# Mutating a nanobody against a Pseudomonas monooxygenase

The target is the antibiotic biosynthesis monooxygenase from Pseudomonas alcaligenes.

Target sequence: MPQAIVGLVSCQAMRNQAATLEQRLVELQQRILTDAACQGCELLRQGEVWQLRGLWVSRQALEANLRLPHLQEMLGRLLGEGLVQRLELYQEASGFSRSSGG

Starting nanobody, numbered sequentially along the chain: QVQLVESGGGLVQAGASLRLSCAASGSLPNDPGITFGWYRQAPGKQRELVAAIDLESGSTNYADSVKGRFTISRDRAKNMVYLQMNSLKPEDTAVYYCNFRHVRPSYLYWSWGQGTQVTVSS

Modelled complex:
């Protein structure tokens, strides 16, 4: 059985770009939610740092979504429009692994 | 995380030289896929690549507008990246940004410095 995976895009806004960055992240969130393999996607904010946290049925599904041309284009625009001071895209095991014990 | 601090900008006359420095600090990875770059942004224009250097190989890439005039280099021991800018022209006026990029399968880290202003008067 494939293990659920959390995909993350963590962004720190460039100075004076917080509102625009949030708008772009909401657009990205909505696009991600159209993928049937995405079980949910939260947009969280703490100060000038945003995090998109998507729950995916499998690592393979997340990776397939990341290869889509429109996803690559949306990520490229975040970087090219000067909206982010820094950005990190990465994966984590599902948050339930600790409570499952093994 | 990687923090970048640029220095070396200023106001100079056309034909002068400047050397920009970028100090990288923080959790610097020791693996392939790392590129340092200099970008610039003039008022009303998009941020554009000026020069890039692959950390491991030292392979470089330059915008056509700066070839022969600008040189990017690195000092791996000091975690420094430099941009030597010779024969400066008024069209080189911009804010110059240091960039750190780390790309691996299913991973991307991207970071800018705060920028340093270069102004070239005629």
């Amino acid at each position: 059985m494939p293990q659920a995976i959390v995909g993350l895009v963590s962004c720190q806004a460039m100075r004076n770009q917080a509102a625009t960055l949030e708008q772009r992240l909401v657009e990205l969130q909505q696009r991600i939610l159209t993928d049937a393999a995405c079980q949910g996607c939260e947009l969280l904010r703490q100060g000038e740092v945003w995090q998109l946290r998507g729950l995916w049925v499998s690592r393979q599904a997340l990776e397939a979504n990341l290869r889509l041309p429109h996803l690559q284009e949306m990520l490229g625009r975040l970087l090219g429009e000067g909206l982010v001071q820094r950005l990190e895209l990465y994966q984590e095991a599902s948050g339930f692994s600790r409570s499952s014990g093994g | 995380q990687v923090q970048l601090v640029e220095s070396g900008g200023g106001l100079v006359q056309a034909g002068a030289s400047l050397r920009l420095s970028c100090a990288a600090s923080g959790s610097l990875p020791n693996d392939p896929g790392i590129t340092f770059g200099w970008y610039r942004q003039a008022p009303g224009k998009q941020r554009e690549l000026v020069a890039a250097i692959d950390l491991e190989s030292g392979s470089t890439n330059y915008a056509d507008s700066v070839k022969g005039r600008f040189t990017i280099s690195r000092d791996r021991a000091k975690n420094m990246v430099y941009l030597q800018m010779n024969s400066l022209k008024p069209e080189d006026t911009a804010v110059y940004y240091c960039n750190f990029r780390h790309v691996r399968p299913s991973y991307l880290y991207w970071s800018w410095g705060q920028g340093t202003q270069v102004t070239v008067s005629s």

All structures and outcomes here come from computer predictions rather than measurements.

## Design 1: Ser106Asp/Leu108Pro/Tyr109Ile

Ser106Asp/Leu108Pro/Tyr109Ile, in the binder's CDR3 loop, ranks far lower than the starting nanobody, which serves as the reference. Originally, Ser106 hydrogen-bonds to target Glu63, Leu108 rests on target Leu87 and shares a backbone hydrogen bond with target Leu89, and Tyr109 engages target Arg86 and Glu88.

The variant cannot be placed reliably on the target. Proline lacks a backbone NH and could disrupt pairing with the target's strand, but the mutations' effects cannot be separated here.

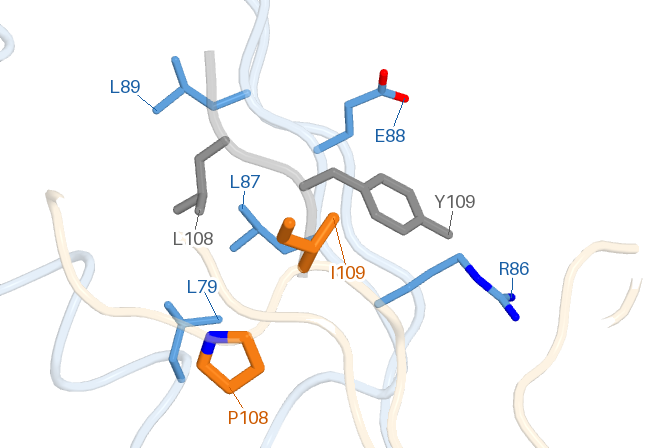
Tyr109Ile and Leu108Pro are laid onto the reference pose near target Leu79 and Arg86 through Leu89, with old side chains gray, new ones orange and target residues blue. Dashes in these pictures mark polar contacts in a single prediction; some don't hold up in repeat predictions, and the text doesn't count them.

## Design 2: Asn30Gly

With Asn30Gly in CDR1, the design ranks about level with the reference, and the mutation is not kept. Neither asparagine nor glycine makes lasting contact with the target, which may be why removing the side chain matters so little.

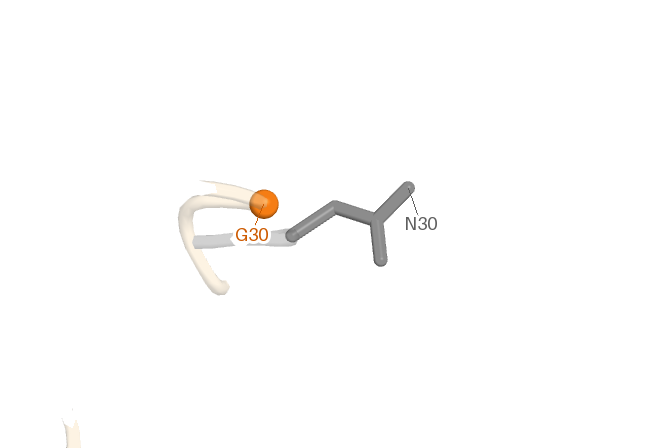
Asn30Gly is shown with no target residue near enough to draw.

## Design 3: Tyr107Phe

Tyr107Phe ranks far lower and is set aside. In the reference, this CDR3 tyrosine lies against target Glu88 and Tyr90 and hydrogen-bonds to Glu88. Phenylalanine keeps the ring and loses only the hydroxyl, yet no dependable complex is predicted. That suggests the hydroxyl, a good donor for a carboxylate, helps position the loop.

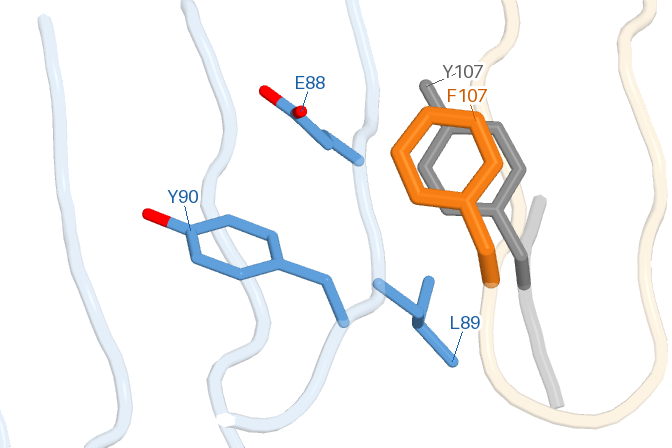
Tyr107Phe appears beside target Glu88, Leu89 and Tyr90.

## Design 4: Tyr109Leu

The Tyr109Leu design ranks much lower, so the reference stands. Binder Tyr109 hydrogen-bonds to target Arg86 and leans on target Glu88, whereas the leucine variant's placement is uncertain. A short, purely hydrophobic side chain probably suits these charged neighbors less well than a long, flat one with a polar tip.

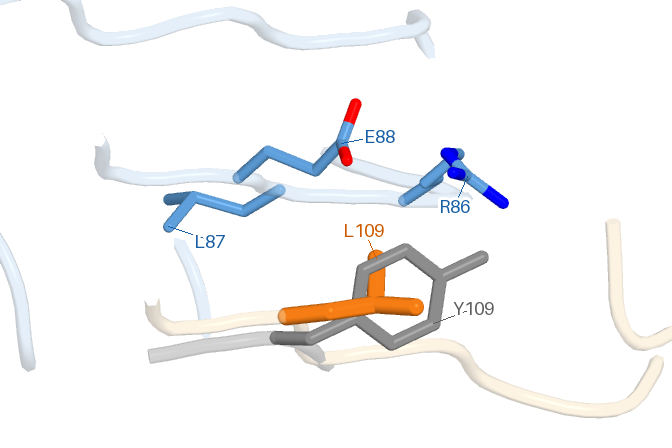
Tyr109Leu is drawn with target Arg86, Leu87 and Glu88.

## Design 5: Leu108Gly

Leu108Gly ranks far lower than the reference and is dropped. The binder's leucine covers target Leu87 while its backbone pairs with target Leu89. Glycine could in principle keep that pairing, but the prediction settles on no clear arrangement. Lost hydrophobic contact and a more flexible backbone are both plausible causes.

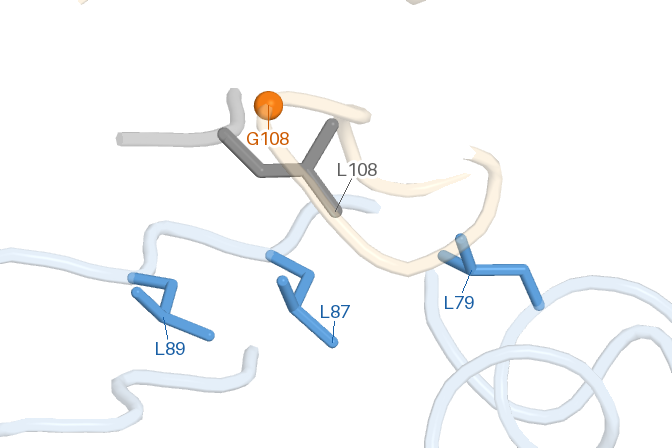
Leu108Gly is overlaid on the reference pose near target Leu79, Leu87 and Leu89.

## Design 6: Ser111Phe

Introducing Ser111Phe into CDR3 sends the design far lower in the ranking, and serine stays. Ser111 only grazes target Gln85 and Arg86, and with phenylalanine the binder has no trustworthy position. The ring may be too bulky for a spot between binder Trp110 and Trp112, whose backbones bond to the target's strand. Light contact need not mean spare room.

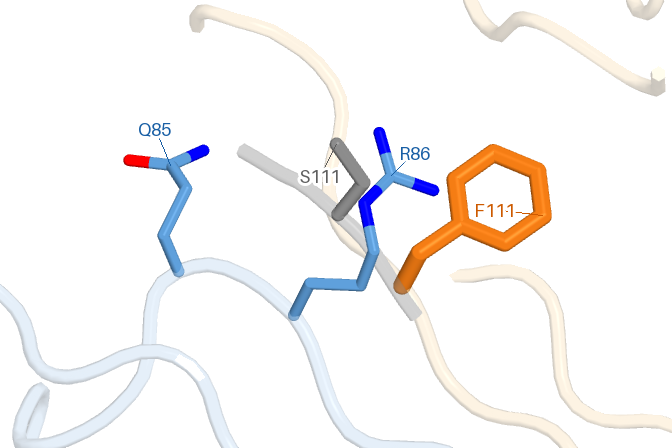
Ser111Phe sits next to target Gln85 and Arg86.

## Design 7: Tyr107Gly

Tyr107Gly ranks much lower and is not carried forward. Glycine removes both the hydroxyl that can bond to target Glu88 and the ring that meets Glu88 and target Tyr90. The resulting complex is too uncertain for new contacts to be read. Together with design 3, this suggests the position needs the whole tyrosine.

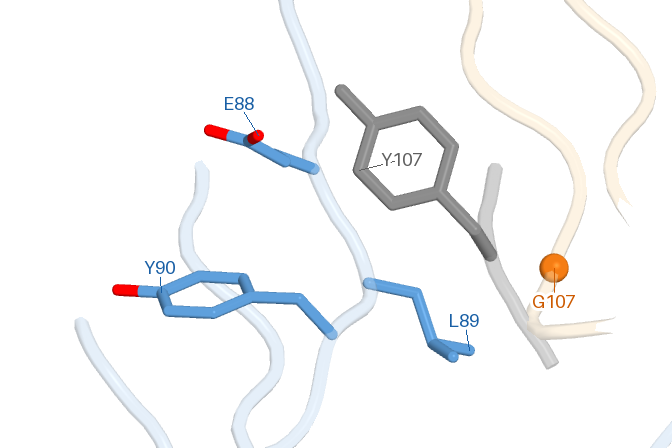
Tyr107Gly is placed on the reference pose beside target Glu88, Leu89 and Tyr90.

## Design 8: Ser106Glu

With Ser106Glu the design ranks lower, leaving the reference unchanged. Serine's hydrogen bond to target Glu63 gives way to packing against target Arg59, Glu63 and Gln91, plus a salt bridge with Arg59. However, the new carboxylate also sits near the negative charge of Glu63. Repulsion and the lost hydrogen bond may outweigh the added contacts.

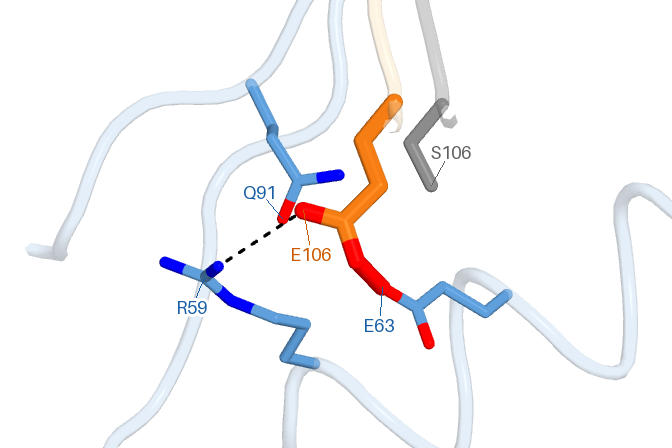
Ser106Glu is shown among target Arg59, Glu63 and Gln91.

## Design 9: Leu28Ile

Leu28Ile ranks higher, and this design becomes the reference. The CDR1 residue has no persistent contact with the target before or after, so contacts do not explain the gain. Isoleucine branches closer to the backbone and might alter how the loop sits.

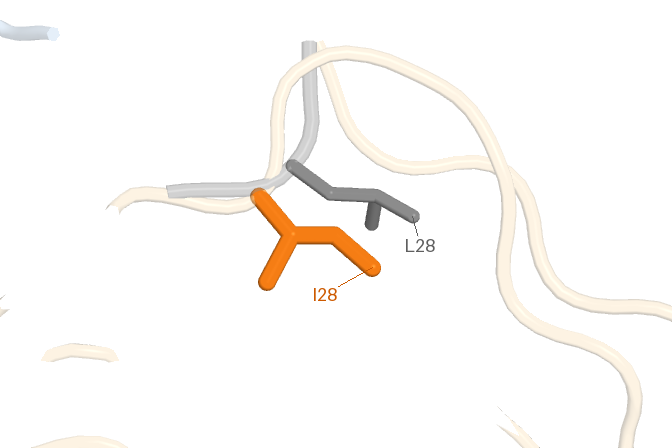
Leu28Ile appears with no target residue within drawing distance.

## Design 10: Trp110Ala

Added to the Leu28Ile reference, Trp110Ala ranks lower, and the design is passed over. The binder's tryptophan lies against Leu79 in a target helix and forms a backbone hydrogen bond with target Leu87. Alanine preserves that bond but no longer reaches Leu79, so the loss of hydrophobic packing is the likely cost.

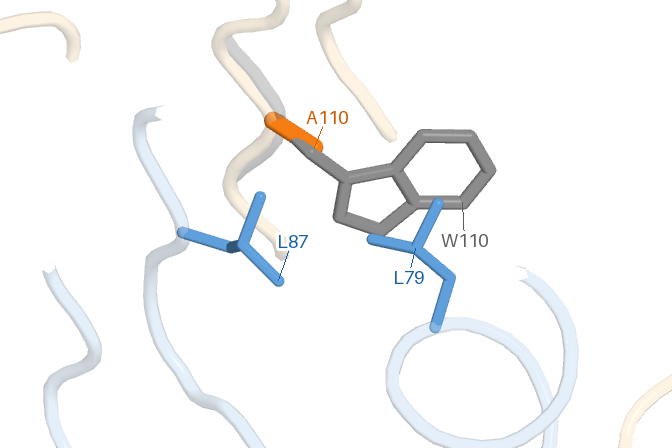
Trp110Ala is drawn with target Leu79 and Leu87.

## Design 11: Asn30Gly/Val103Asn/Trp110Asp

The combination Asn30Gly/Val103Asn/Trp110Asp ranks far lower and is discarded. Of these binder residues, only Trp110 consistently touches the target in the reference, and the variant has no well-defined docking position. Putting a charge near the hydrophobic target Leu79 could be costly, although an effect of Val103Asn on CDR3 cannot be excluded.

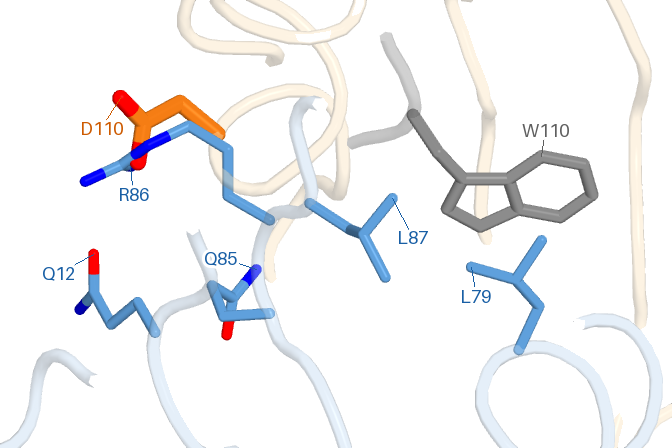
Trp110Asp is superimposed on the reference pose near target Gln12, Leu79, Gln85, Arg86 and Leu87.

## Design 12: Asn30Gly/Ser106Gly/Trp110Ala

Asn30Gly/Ser106Gly/Trp110Ala ranks higher, and all three mutations join Leu28Ile in the reference. Gly106 trades serine's bond to target Glu63 for a backbone hydrogen bond to target Gln91. Ala110 again loses target Leu79 while staying paired with target Leu87, and Gly30 makes no stable contact. Nearby, binder Trp112 gains packing against target Val84.

Earlier, Asn30Gly alone made little difference and Trp110Ala alone ranked lower. Glycine at 106 may let the loop settle differently, but it is not tested alone, so the gain belongs to the combination.

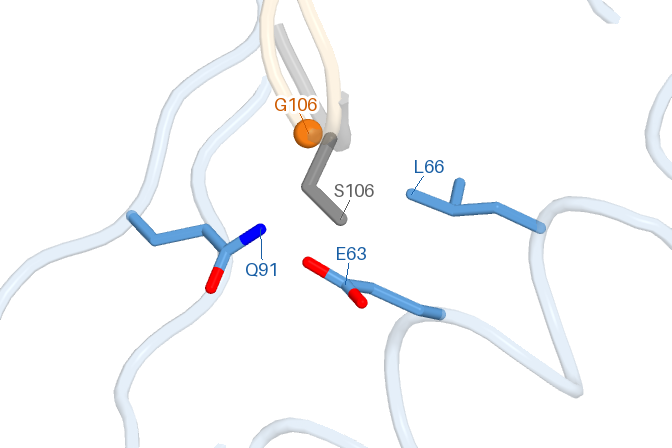
Ser106Gly appears with target Glu63, Leu66 and Gln91.

## Design 13: Asp31Phe/Val103Ser/Leu108Phe

The ranking is essentially unchanged by Asp31Phe/Val103Ser/Leu108Phe, so design 12 remains the reference. Binder positions 31 and 103 form no regular target contacts in either version. Phe108 retains leucine's backbone bond and extends its packing from target Leu87 to target Leu79 and Leu89. Either that wider contact adds little or the accompanying mutations offset it.

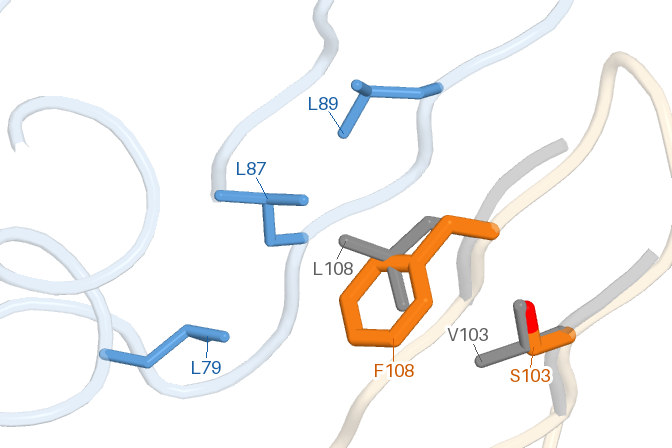
Leu108Phe and Val103Ser are shown with target Leu79, Leu87 and Leu89.

## Design 14: Arg101Gly

Arg101Gly ranks much lower, and arginine is retained. This CDR3 residue merely brushes target Leu79, yet without it no convincing complex emerges. So faint a contact does not account for the drop. Arginine may support the loop's shape, which glycine could loosen.

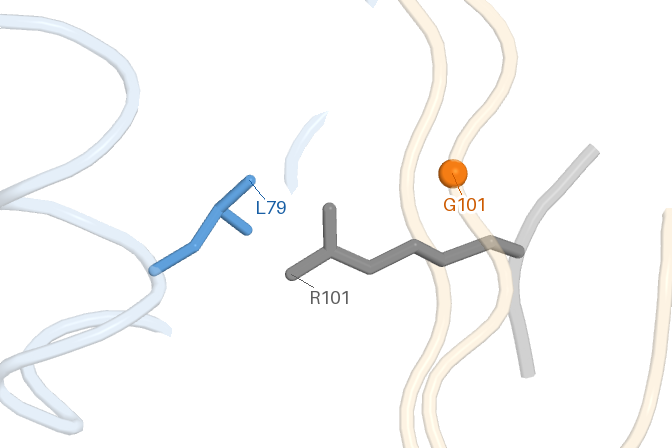
Arg101Gly is drawn near target Leu79.

## Design 15: Leu108Phe

On its own, Leu108Phe ranks higher than design 12 and enters the reference. Where leucine's side chain met only target Leu87, the ring spans target Leu79, Leu87 and Leu89, with the backbone bond to Leu89 intact. Binder Trp112 also gains packing against Leu79 while giving up its packing against target Gln85.

A larger hydrophobic face appears to suit this cluster of leucines. The result also implies that Asp31Phe, Val103Ser or both cancel the benefit in design 13.

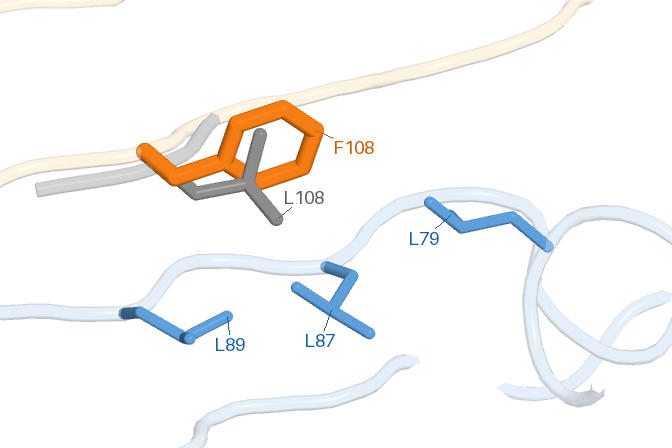
Leu108Phe is shown against target Leu79, Leu87 and Leu89.

## Design 16: Phe36Val/Leu55Met/Glu56Gly

Phe36Val/Leu55Met/Glu56Gly, spanning CDR1 and CDR2, ranks lower and is not adopted. None of these positions holds a contact with the target before or after, but binder Trp112 loses its packing against target Leu79. The mutations may reshape the nanobody and disturb the interface indirectly, though none can be singled out.

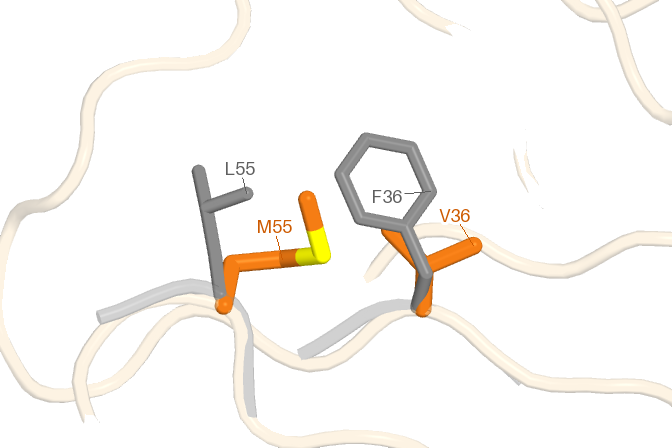
Phe36Val and Leu55Met appear with no target residue close enough to include.

## What this target wants from a binder

The best design overall is design 15, carrying Leu28Ile/Asn30Gly/Ser106Gly/Leu108Phe/Trp110Ala. It ranks far higher than the starting nanobody, and its interface is predicted with confidence.

Final sequence: QVQLVESGGGLVQAGASLRLSCAASGSIPGDPGITFGWYRQAPGKQRELVAAIDLESGSTNYADSVKGRFTISRDRAKNMVYLQMNSLKPEDTAVYYCNFRHVRPGYFYASWGQGTQVTVSS

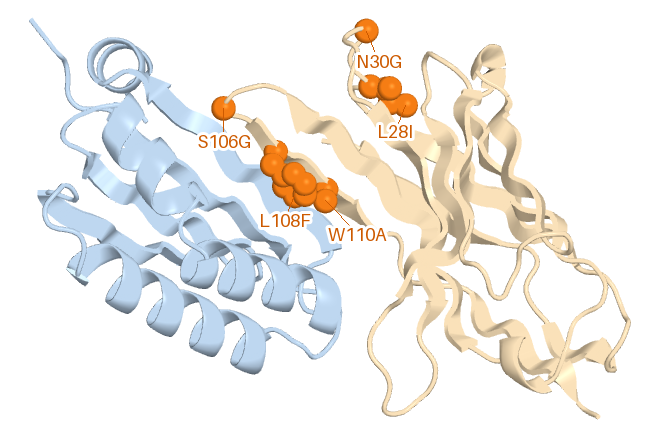
The whole final complex shows the target in pale blue and the binder in pale orange, with side chains that differ from the start as orange spheres.

The predictions favor a binder that pairs with the target's strand, using backbone hydrogen bonds from Phe108, Ala110 and Trp112 to target Leu89, Leu87 and Gln85, respectively. Large hydrophobic side chains complete the fit: Phe108 covers the leucine cluster, and Trp112 meets target Leu79 and Val84. From the binder's framework, Gln1 bonds to target Arg86 and the backbone of Arg47 to target Gly80, though these positions and Trp112 are never varied.

Tyrosine is favored at binder positions 107 and 109. Tyr107 bonds to target Glu88 and rests on target Tyr90, while Tyr109 lies against target Arg86 and Glu88, without its initial hydrogen bond in the final complex. Small residues appear to suit binder positions 106 and 111, and alanine at 110 ranks higher only as part of a combination. Binder Ile28 and Arg101 are preferred despite little or no target contact.

The predictions argue against glycine at binder positions 101, 107 or 108, a bulky ring at 111, and glutamate at 106 beside target Glu63. Proline at 108 and aspartate at 106 or 110 also look worth avoiding, although that evidence comes only from combined mutations.